Side-chain edits in a nanobody designed against an aminopeptidase

An arginine on a helix of the target, an aminopeptidase, is the landmark of this site: the starting nanobody meets it with a salt bridge, hydrogen bonds and aromatic rings. Nearby, the target offers a hydrophobic patch and a strand that pairs with the binder's backbone.

Target sequence: MRKDKKQIIGEEISDESIKLFLGVEPADDTPPSLHKLIKAYRGLRIDDFERFLTFFREAGYDLDARDAKGNDFVALVADQRQAAPYIEALQAAKGA

Starting nanobody: EVQLVESGGGVVQPGGSLRLSCAASGFTFSDWFMSWVRQAPGKGPEWVSSIIPDSQILLYADSVKGRFTISRDNSKNTLYLQMNSLRPEDTALYYCAKEKEFGHYIFDYSSQGTLVTVSS

Predicted structure:
């Protein structure tokens, strides 16, 4: 099965689809705001993530949420090679 | 090794329905985003739909939204695509795809697939 492995990049999704990421809920004691940020980072392309952050703030969620160990979004994703643009987007959203 | 085996394709008239299945093995299915990808004759591959591990988020290309429903059964390592109101432009080879890299809609798929033909 792997001999002809191929890749695809999905298309930009609608605002309605992006807002679905506001509705995810943690199964554990992770703060809901932090959980939503992590799921959006995991599931959205950077330009969609920037749009997500606008909706996230409008809904009153906390960009600075931290887990029980004190880790915020930046701390949780900092070691991942693709995270830099998402960290920049989050920091820009905090400064706005 | 990662193996993805699609089934359920066939010939159907416009307005008809089909349900595709994808049997997965060789990885922890329940940890990964999964997607359907299609490739129409003479065209490049097109992303169709994705589902997150716990099924809380379902994503669709605009061209199929409202007509197709993605689902998964993590206990059976199986991905599904329910296709309703099929149109001739849905004719394609359909592949299931495993997330390669999160956050970027990047999915790996094989060359096999299952053929869907929508014609009168």
């Amino acid at each position: 099965m792997r001999k002809d492995k191929k890749q695809i990049i999905g298309e930009e999704i609608s605002d309605e689809s992006i807002k679905l990421f506001l509705g995810v809920e943690p199964a554990d004691d992770t703060p809901p705001s932090l959980h939503k940020l992590i799921k959006a980072y995991r599931g959205l392309r950077i330009d969609d993530f920037e749009r997500f952050l606008t909706f996230f703030r409008e809904a009153g969620y906390d960009l600075d949420a931290r887990d029980a160990k004190g880790n915020d979004f930046v701390a949780l994703v900092a070691d991942q090679r693709q995270a830099a643009p998402y960290i920049e987007a989050l920091q820009a959203a905090k400064g706005a | 090794e990662v193996q993805l085996v699609e089934s359920g394709g066939g010939v159907v008239q416009p307005g008809g329905s089909l349900r595709l299945s994808c049997a997965a093995s060789g990885f922890t299915f329940s940890d990964w985003f999964m997607s359907w990808v299609r490739q129409a004759p003479g065209k490049g591959p097109e992303w169709v739909s994705s589902i997150i591990p716990d099924s809380q988020i379902l994503l669709y290309a605009d061209s199929v939204k409202g007509r197709f429903t993605i689902s998964r059964d993590n206990s059976k390592n199986t991905l599904y695509l329910q296709m309703n109101s099929l149109r001739p432009e849905d004719t394609a080879l359909y592949y299931c795809a495993k997330e390669k890299e999160f956050g970027h809609y990047i999915f790996d798929y094989s060359s096999q697939g299952t053929l869907v033909t929508v014609s009168s």

All structures and outcomes here come from computation, and none from experiment. Residues are numbered sequentially along each chain, without an antibody numbering scheme. Each mutant is made from and compared with the current lead, the best design up to that point.

1. Is binding tighter, looser or the same with phenylalanine in place of Tyr105, which lies against target Gly10 and Arg45? Much tighter, by prediction, and this mutant becomes the current lead. The ring keeps those contacts and adds target Ile13, while the backbone hydrogen bond to Gly10 survives. Dropping the hydroxyl probably suits this partly nonpolar spot.

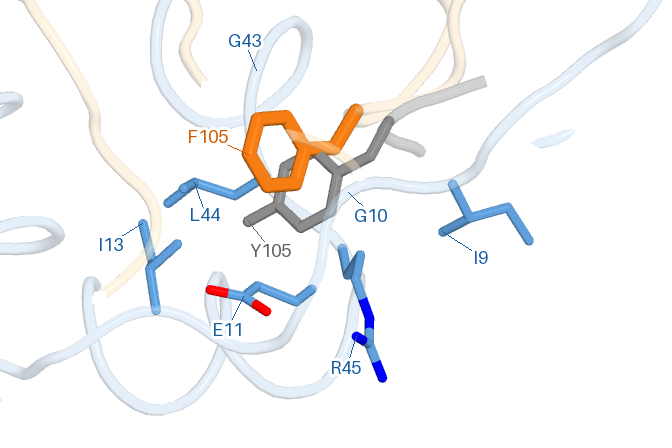
Phenylalanine (orange) in place of Tyr105 (gray), with target residues including Gly10, Ile13 and Arg45 in blue. Dashes in these pictures mark polar contacts in a single prediction; the text counts only contacts that most of the models share.

2. Binder Asp31 makes a backbone hydrogen bond to target Arg42, and Asp108 contacts target Lys5 and Gln7. Should I prioritize isoleucine in place of Asp31 with arginine in place of Asp108? No, predicted binding falls sharply. The mutant has no reliably modelled position on the target. Arginine may be repelled by the strand's lysines, but the two edits cannot be separated here.

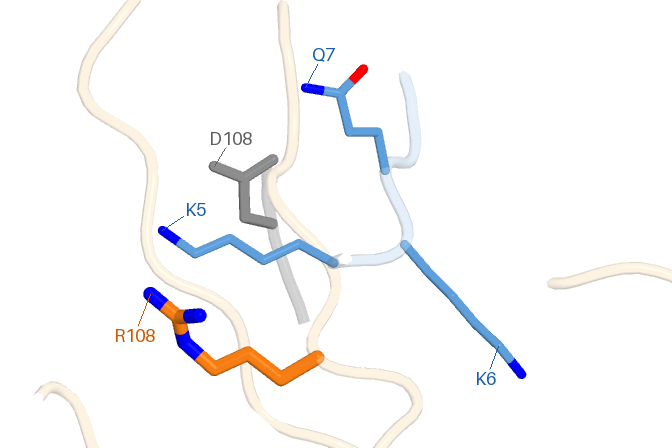
Arginine in place of Asp108, laid onto the earlier pose beside target Lys5, Lys6 and Gln7.

3. Does asparagine in place of Ile57, which rests on target Leu20, Phe21 and Val24, make a weaker binder? Yes, a far weaker one is predicted. No dependable bound arrangement emerges, plausibly because a polar amide is a poor partner for this hydrophobic patch.

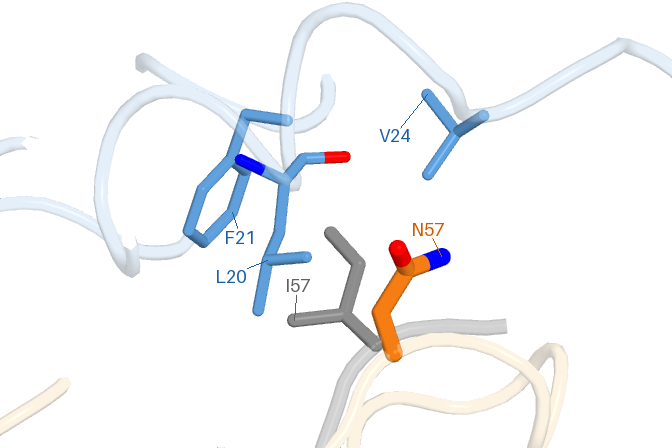
Asparagine in place of Ile57, laid onto the earlier pose beside target Leu20, Phe21 and Val24.

4. Could aspartate in place of Pro53, which only grazes target Arg42, give a tighter hold? Yes, the modelled hold is tighter, and the edit is carried forward. Asp53 forms salt bridges with target Lys39 and Arg42, and binder Phe33 now reaches that lysine too. Placing an acid beside this basic pair is the likely benefit.

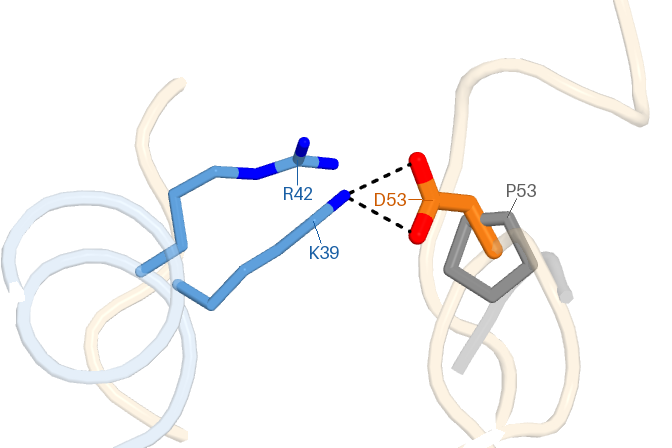
Aspartate in place of Pro53, with target Lys39 and Arg42.

5. How does binding compare with arginine in place of Glu99, a salt-bridge partner of target Arg42? It is predicted to be about the same, so the current lead stays. The binder shifts, and Arg99 pairs with target Glu11. One salt bridge may be making up for the other.

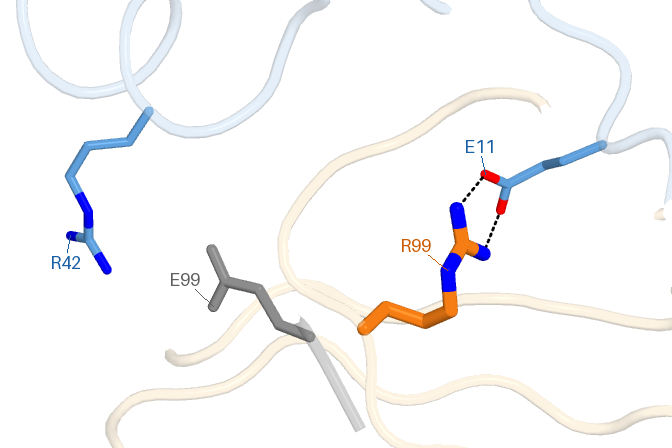
Arginine in place of Glu99, with target Glu11 and Arg42.

6. What is the verdict on valine in place of Phe102, which leans on target Gln80: tighter, looser or the same? Much looser, as computed. Val102 contacts target Phe21 and Gly43 instead, and binder His104 loses its contacts with target Tyr41. Valine branches close to the backbone and may push this loop into a less suitable shape.

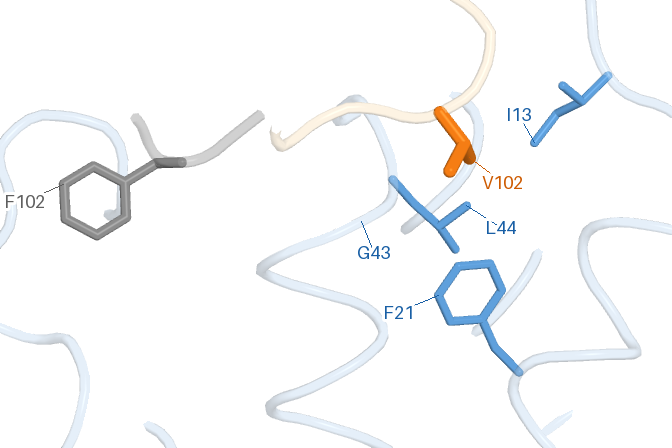
Valine in place of Phe102, with the old binder laid onto the new pose near target Phe21 and Gly43.

7. Binder Phe33 covers target Lys39, Arg42 and Gly43, while Leu59 meets target Ser17 and Phe21. Does tryptophan in place of Phe33 with threonine in place of Leu59 deserve priority? No, expected binding drops steeply. Trp33 trades target Lys39 for Phe21, Thr59 hardly reaches the target, and binder Asp53 loses its bridge to target Arg42. The larger ring, the lost leucine or both could be responsible.

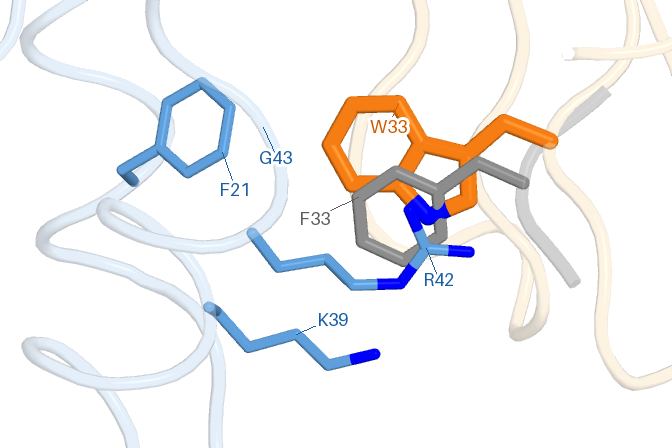
Tryptophan in place of Phe33, with target Phe21, Lys39, Arg42 and Gly43.

8. Binder Phe102 touches target Gln80, and Asp108 forms a salt bridge with target Lys5. Does glycine in place of Phe102 with threonine in place of Asp108 weaken the binder? No, it is predicted to be stronger, and both edits enter the current lead. Gly102 makes little contact, while Thr108 settles against target Gln7, which also gains a hydrogen bond from binder Lys100. Glycine may let the loop relax where valine did not, though neither edit can take the credit alone.

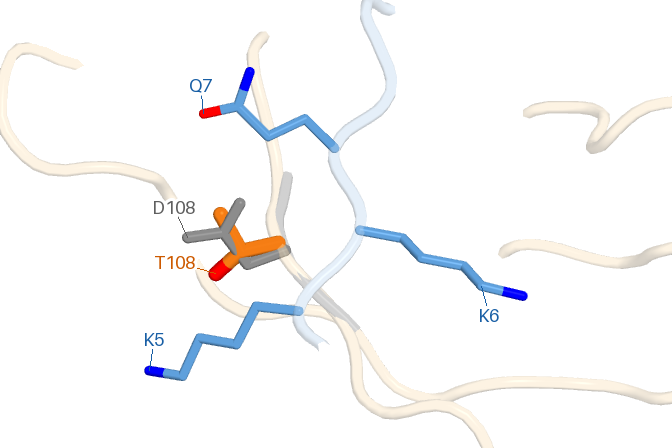
Threonine in place of Asp108, with target Lys5, Lys6 and Gln7.

9. Binder Leu59 now touches target Ile13, Ser17 and Phe21, and Phe105 nestles among target Gly10, Ile13, Gly43, Leu44 and Arg45. Could valine in place of Leu59 with glutamate in place of Phe105 tighten the hold? No, the computed hold is far looser. Both new residues merely skim the target, the binder shifts, and its Glu99 loses the bridge to target Arg42. A charge probably fits the ring's niche poorly, and valine may be too short.

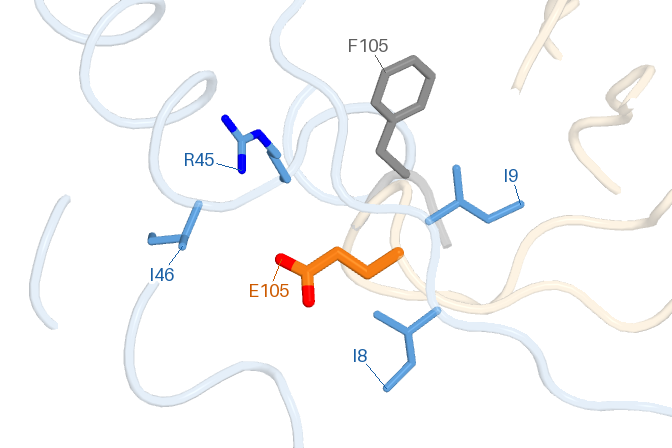
Glutamate in place of Phe105, with the old binder laid onto the new pose near target Ile8, Ile9 and Arg45.

10. How does the mutant bind with lysine in place of Asp54, which only brushes target Glu25? More weakly than the current lead, the prediction says. Lys54 finds no lasting partner, binder Asp53 loses its bridge to target Arg42, and binder Phe33 slips off target Lys39 and Gly43. A positive charge may unsettle its neighbors at this basic patch.

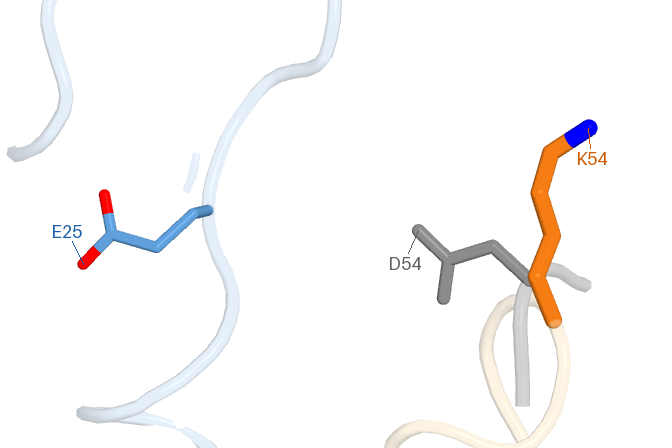
Lysine in place of Asp54, with target Glu25.

11. Binder His104 contacts target Tyr41, Gln82 and Tyr86 and shares a backbone hydrogen bond with Arg42, while binder Ile106 lies on target Gln7 and Ile9. Is binding tighter, looser or the same with glycine in place of His104 and arginine in place of Ile106? Tighter in the model, and both edits are kept. Binder Gly104 and Gly102 hydrogen-bond through their backbones to target Tyr41, and Arg106 spans target Ile9 and Gln82. A flexible loop and a longer reach may together outweigh the losses elsewhere, which include the bridge from binder Asp53 to target Arg42.

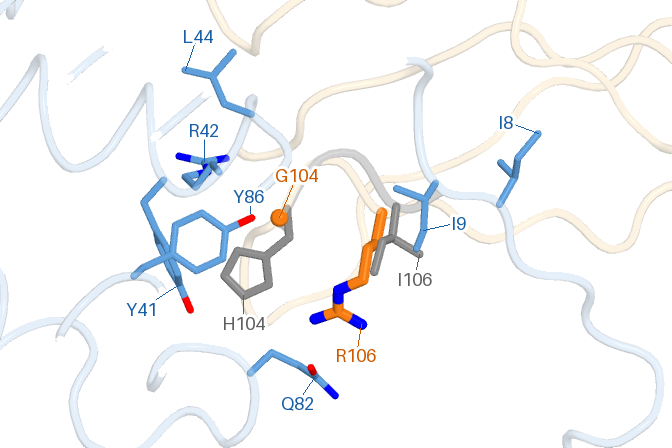
Glycine in place of His104 and arginine in place of Ile106, with target Ile9, Tyr41, Arg42 and Gln82.

12. Binder Phe33 sits over target Lys39, Arg42 and Gly43, while Gln56 touches target Val24 and hydrogen-bonds to the backbone of Glu25. Should I prioritize glutamine in place of Phe33 with phenylalanine in place of Gln56? No, modelled binding falls a long way. Gln33 scarcely meets the target, and Phe56 touches target Gly23 and Val24 but lacks the hydrogen bond. Either loss could matter.

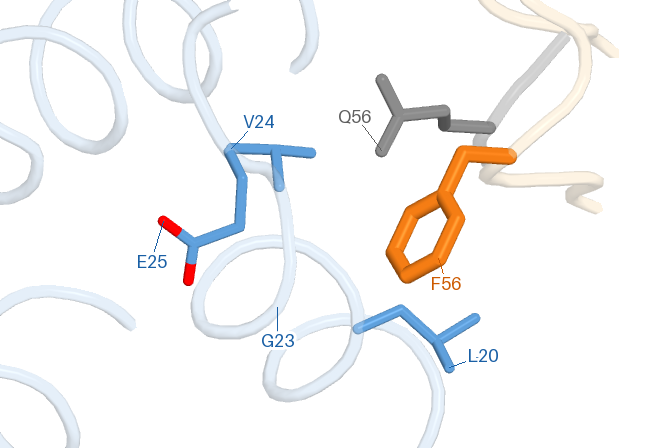
Phenylalanine in place of Gln56, with target Gly23, Val24 and Glu25.

13. Binder Ile57 rests on target Leu20 and Phe21, and Thr108 now only grazes target Lys6 and Gln7. Does phenylalanine in place of Ile57 with tyrosine in place of Thr108 make a weaker binder? Yes, far weaker by prediction. Phe57 keeps the old contacts and adds target Val24, and Tyr108 lies against target Gln7. The contacts do not explain this result.

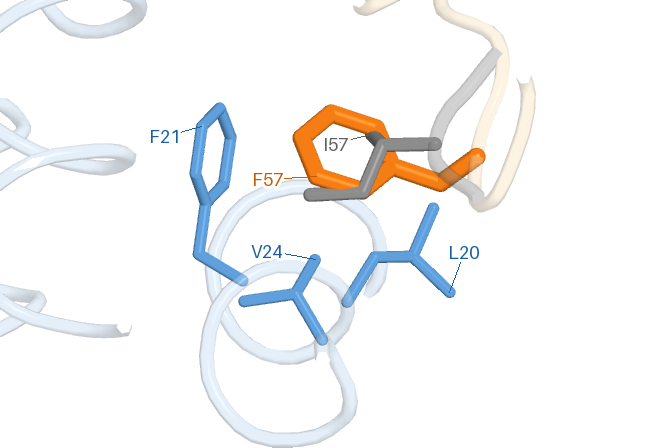
Phenylalanine in place of Ile57, with target Leu20, Phe21 and Val24.

14. Binder Phe33 covers target Lys39, Arg42 and Gly43, and Phe105 fits against target Gly10, Gly43, Leu44 and Arg45. Could glutamate in place of Phe33 with leucine in place of Phe105 give a tighter hold? No, a much looser one is expected. Glu33 forms salt bridges with target Lys39 and Arg42, but binder Glu99 loses its own. Leu105 touches target Ile9 and Gly10 without the backbone hydrogen bonds that Phe105 made. The new charge pairs apparently cannot make up for removing both rings.

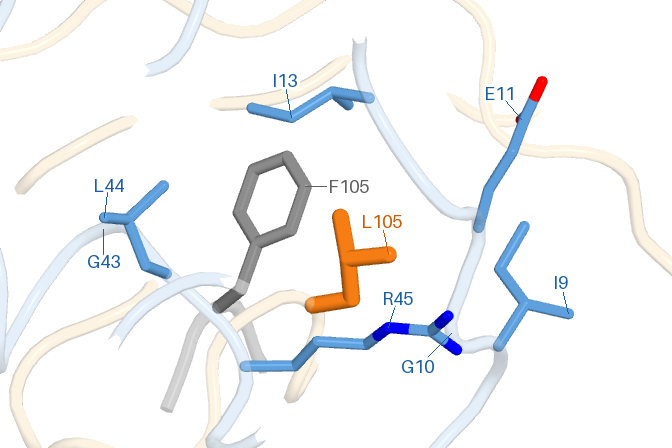
Leucine in place of Phe105, with target Ile9, Gly10, Leu44 and Arg45.

15. How does binding compare with isoleucine in place of Asp31 alone, a residue whose backbone bonds to target Arg42? It is computed to be weaker than that of the current lead. The bond survives and contacts are gained elsewhere, so these offer no explanation. Losing a negative charge near the basic patch is one possibility.

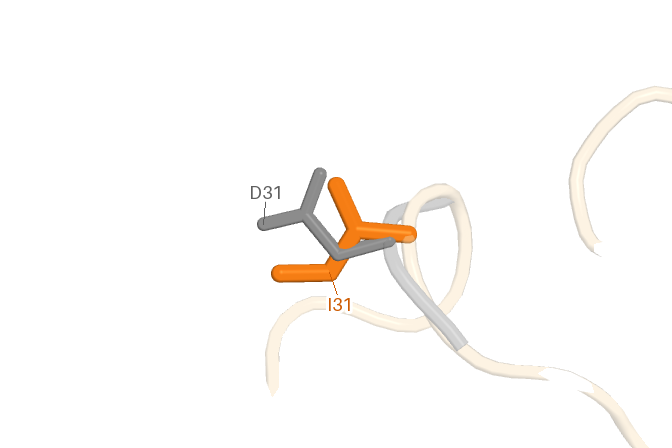
Isoleucine in place of Asp31, with no target residue close enough to be drawn.

16. What is the verdict on glutamate in place of Arg106, which lies along target Ile9 and Gln82? Predicted binding is looser. Glu106 gains a salt bridge with target Arg81 and a hydrogen bond to Gln82 but leaves Ile9, and binder Lys100 lets go of target Gln7. Contact with the strand, which both isoleucine and arginine provided, may be worth more than the new polar bonds.

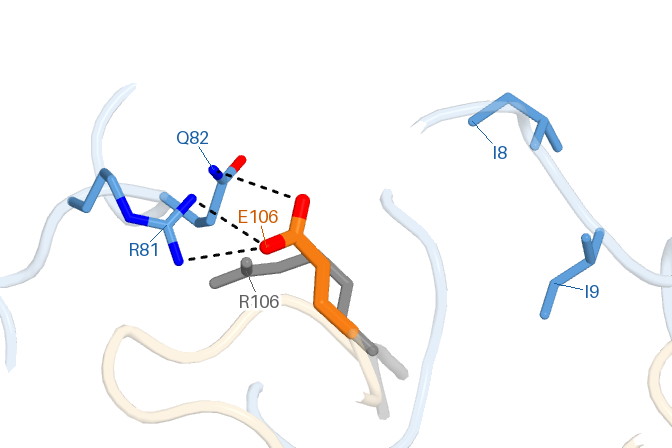
Glutamate in place of Arg106, with target Ile9, Arg81 and Gln82.

17. Binder Phe33 presses on target Lys39, Arg42 and Gly43, while Gly103 lightly brushes target Tyr41, Arg42 and Gln80. Is threonine in place of Phe33 with tyrosine in place of Gly103 worth prioritizing? No, computed binding drops greatly. Thr33 hydrogen-bonds to the backbone of target Arg42, Tyr103 finds almost nothing to touch, and the binder shifts, drawing its Trp47 off target Gly10 and Glu11. The lost ring or the added bulk in the loop could be the cause.

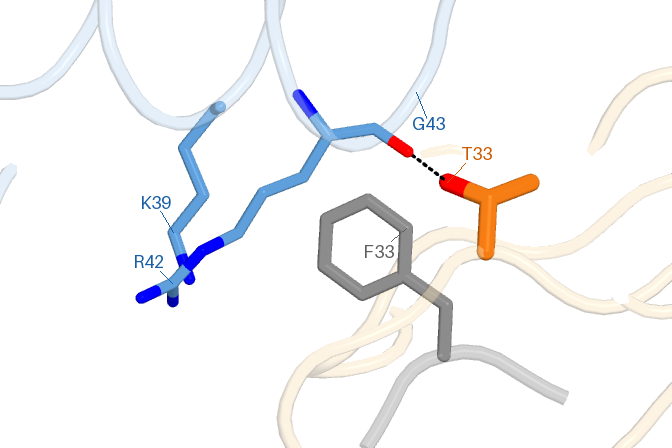
Threonine in place of Phe33, with target Lys39, Arg42 and Gly43.

18. Binder Asp53 pairs with target Lys39, and Gly104 shares a backbone hydrogen bond with target Tyr41. How does the mutant bind with glutamine in place of Asp53 and lysine in place of Gly104? Far more weakly than the current lead, by prediction. No trustworthy bound structure emerges. Both edits make the binder more positive opposite a basic surface, and lysine may also crowd the loop.

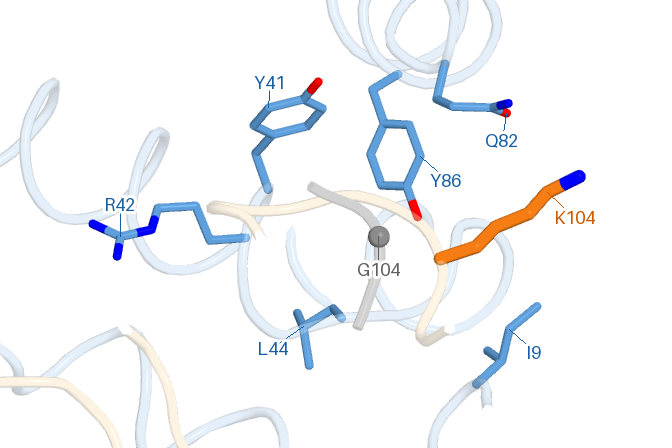
Lysine in place of Gly104, laid onto the earlier pose near target Tyr41, Arg42 and Tyr86.

The best design overall is mutant 11, predicted to bind far more tightly than the start, with a confidently modelled interface. It differs from the start in carrying Asp53, Gly102, Gly104, Phe105, Arg106 and Thr108.

Its sequence: EVQLVESGGGVVQPGGSLRLSCAASGFTFSDWFMSWVRQAPGKGPEWVSSIIDDSQILLYADSVKGRFTISRDNSKNTLYLQMNSLRPEDTALYYCAKEKEGGGFRFTYSSQGTLVTVSS

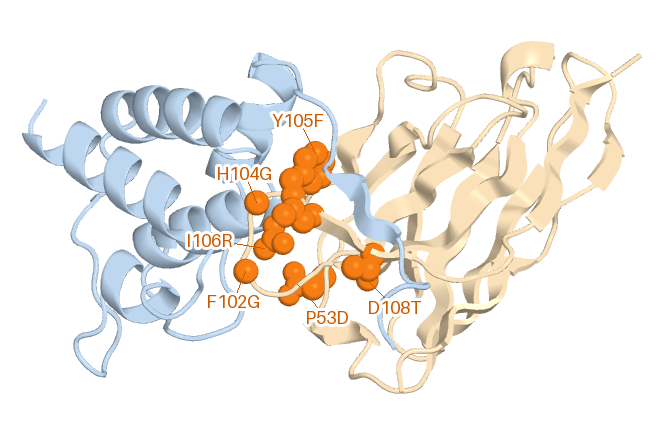
The whole final complex, with the target pale blue, the binder pale orange and the side chains that differ from the start as orange spheres.

What does this target want from a binder? Around target Lys39 and Arg42, the predictions favor phenylalanine at binder position 33 and aspartates at 31, 53 and 54, while position 99 accepts glutamate or arginine. They favor phenylalanine at 105, between target Gly10 and Arg45, and the aliphatic Ile57 and Leu59 on the patch around target Phe21. Binder Phe105, Phe107 and Tyr109 pair their backbones with the target from Lys6 to Gly10. In the favored loop, glycines fill positions 102 to 104, Arg106 reaches target Ile9, and position 108 is small and neutral, although those edits arrived in pairs.

The predictions disfavor asparagine at binder position 57, valine at 102, lysine at 54, isoleucine at 31 and glutamate at 106. Every mutant that replaces Phe33, Leu59 or Phe105 also fares much worse, though each carries a second edit. Extra contacts and new salt bridges do not by themselves bring tighter predicted binding, especially when existing ones are given up in exchange.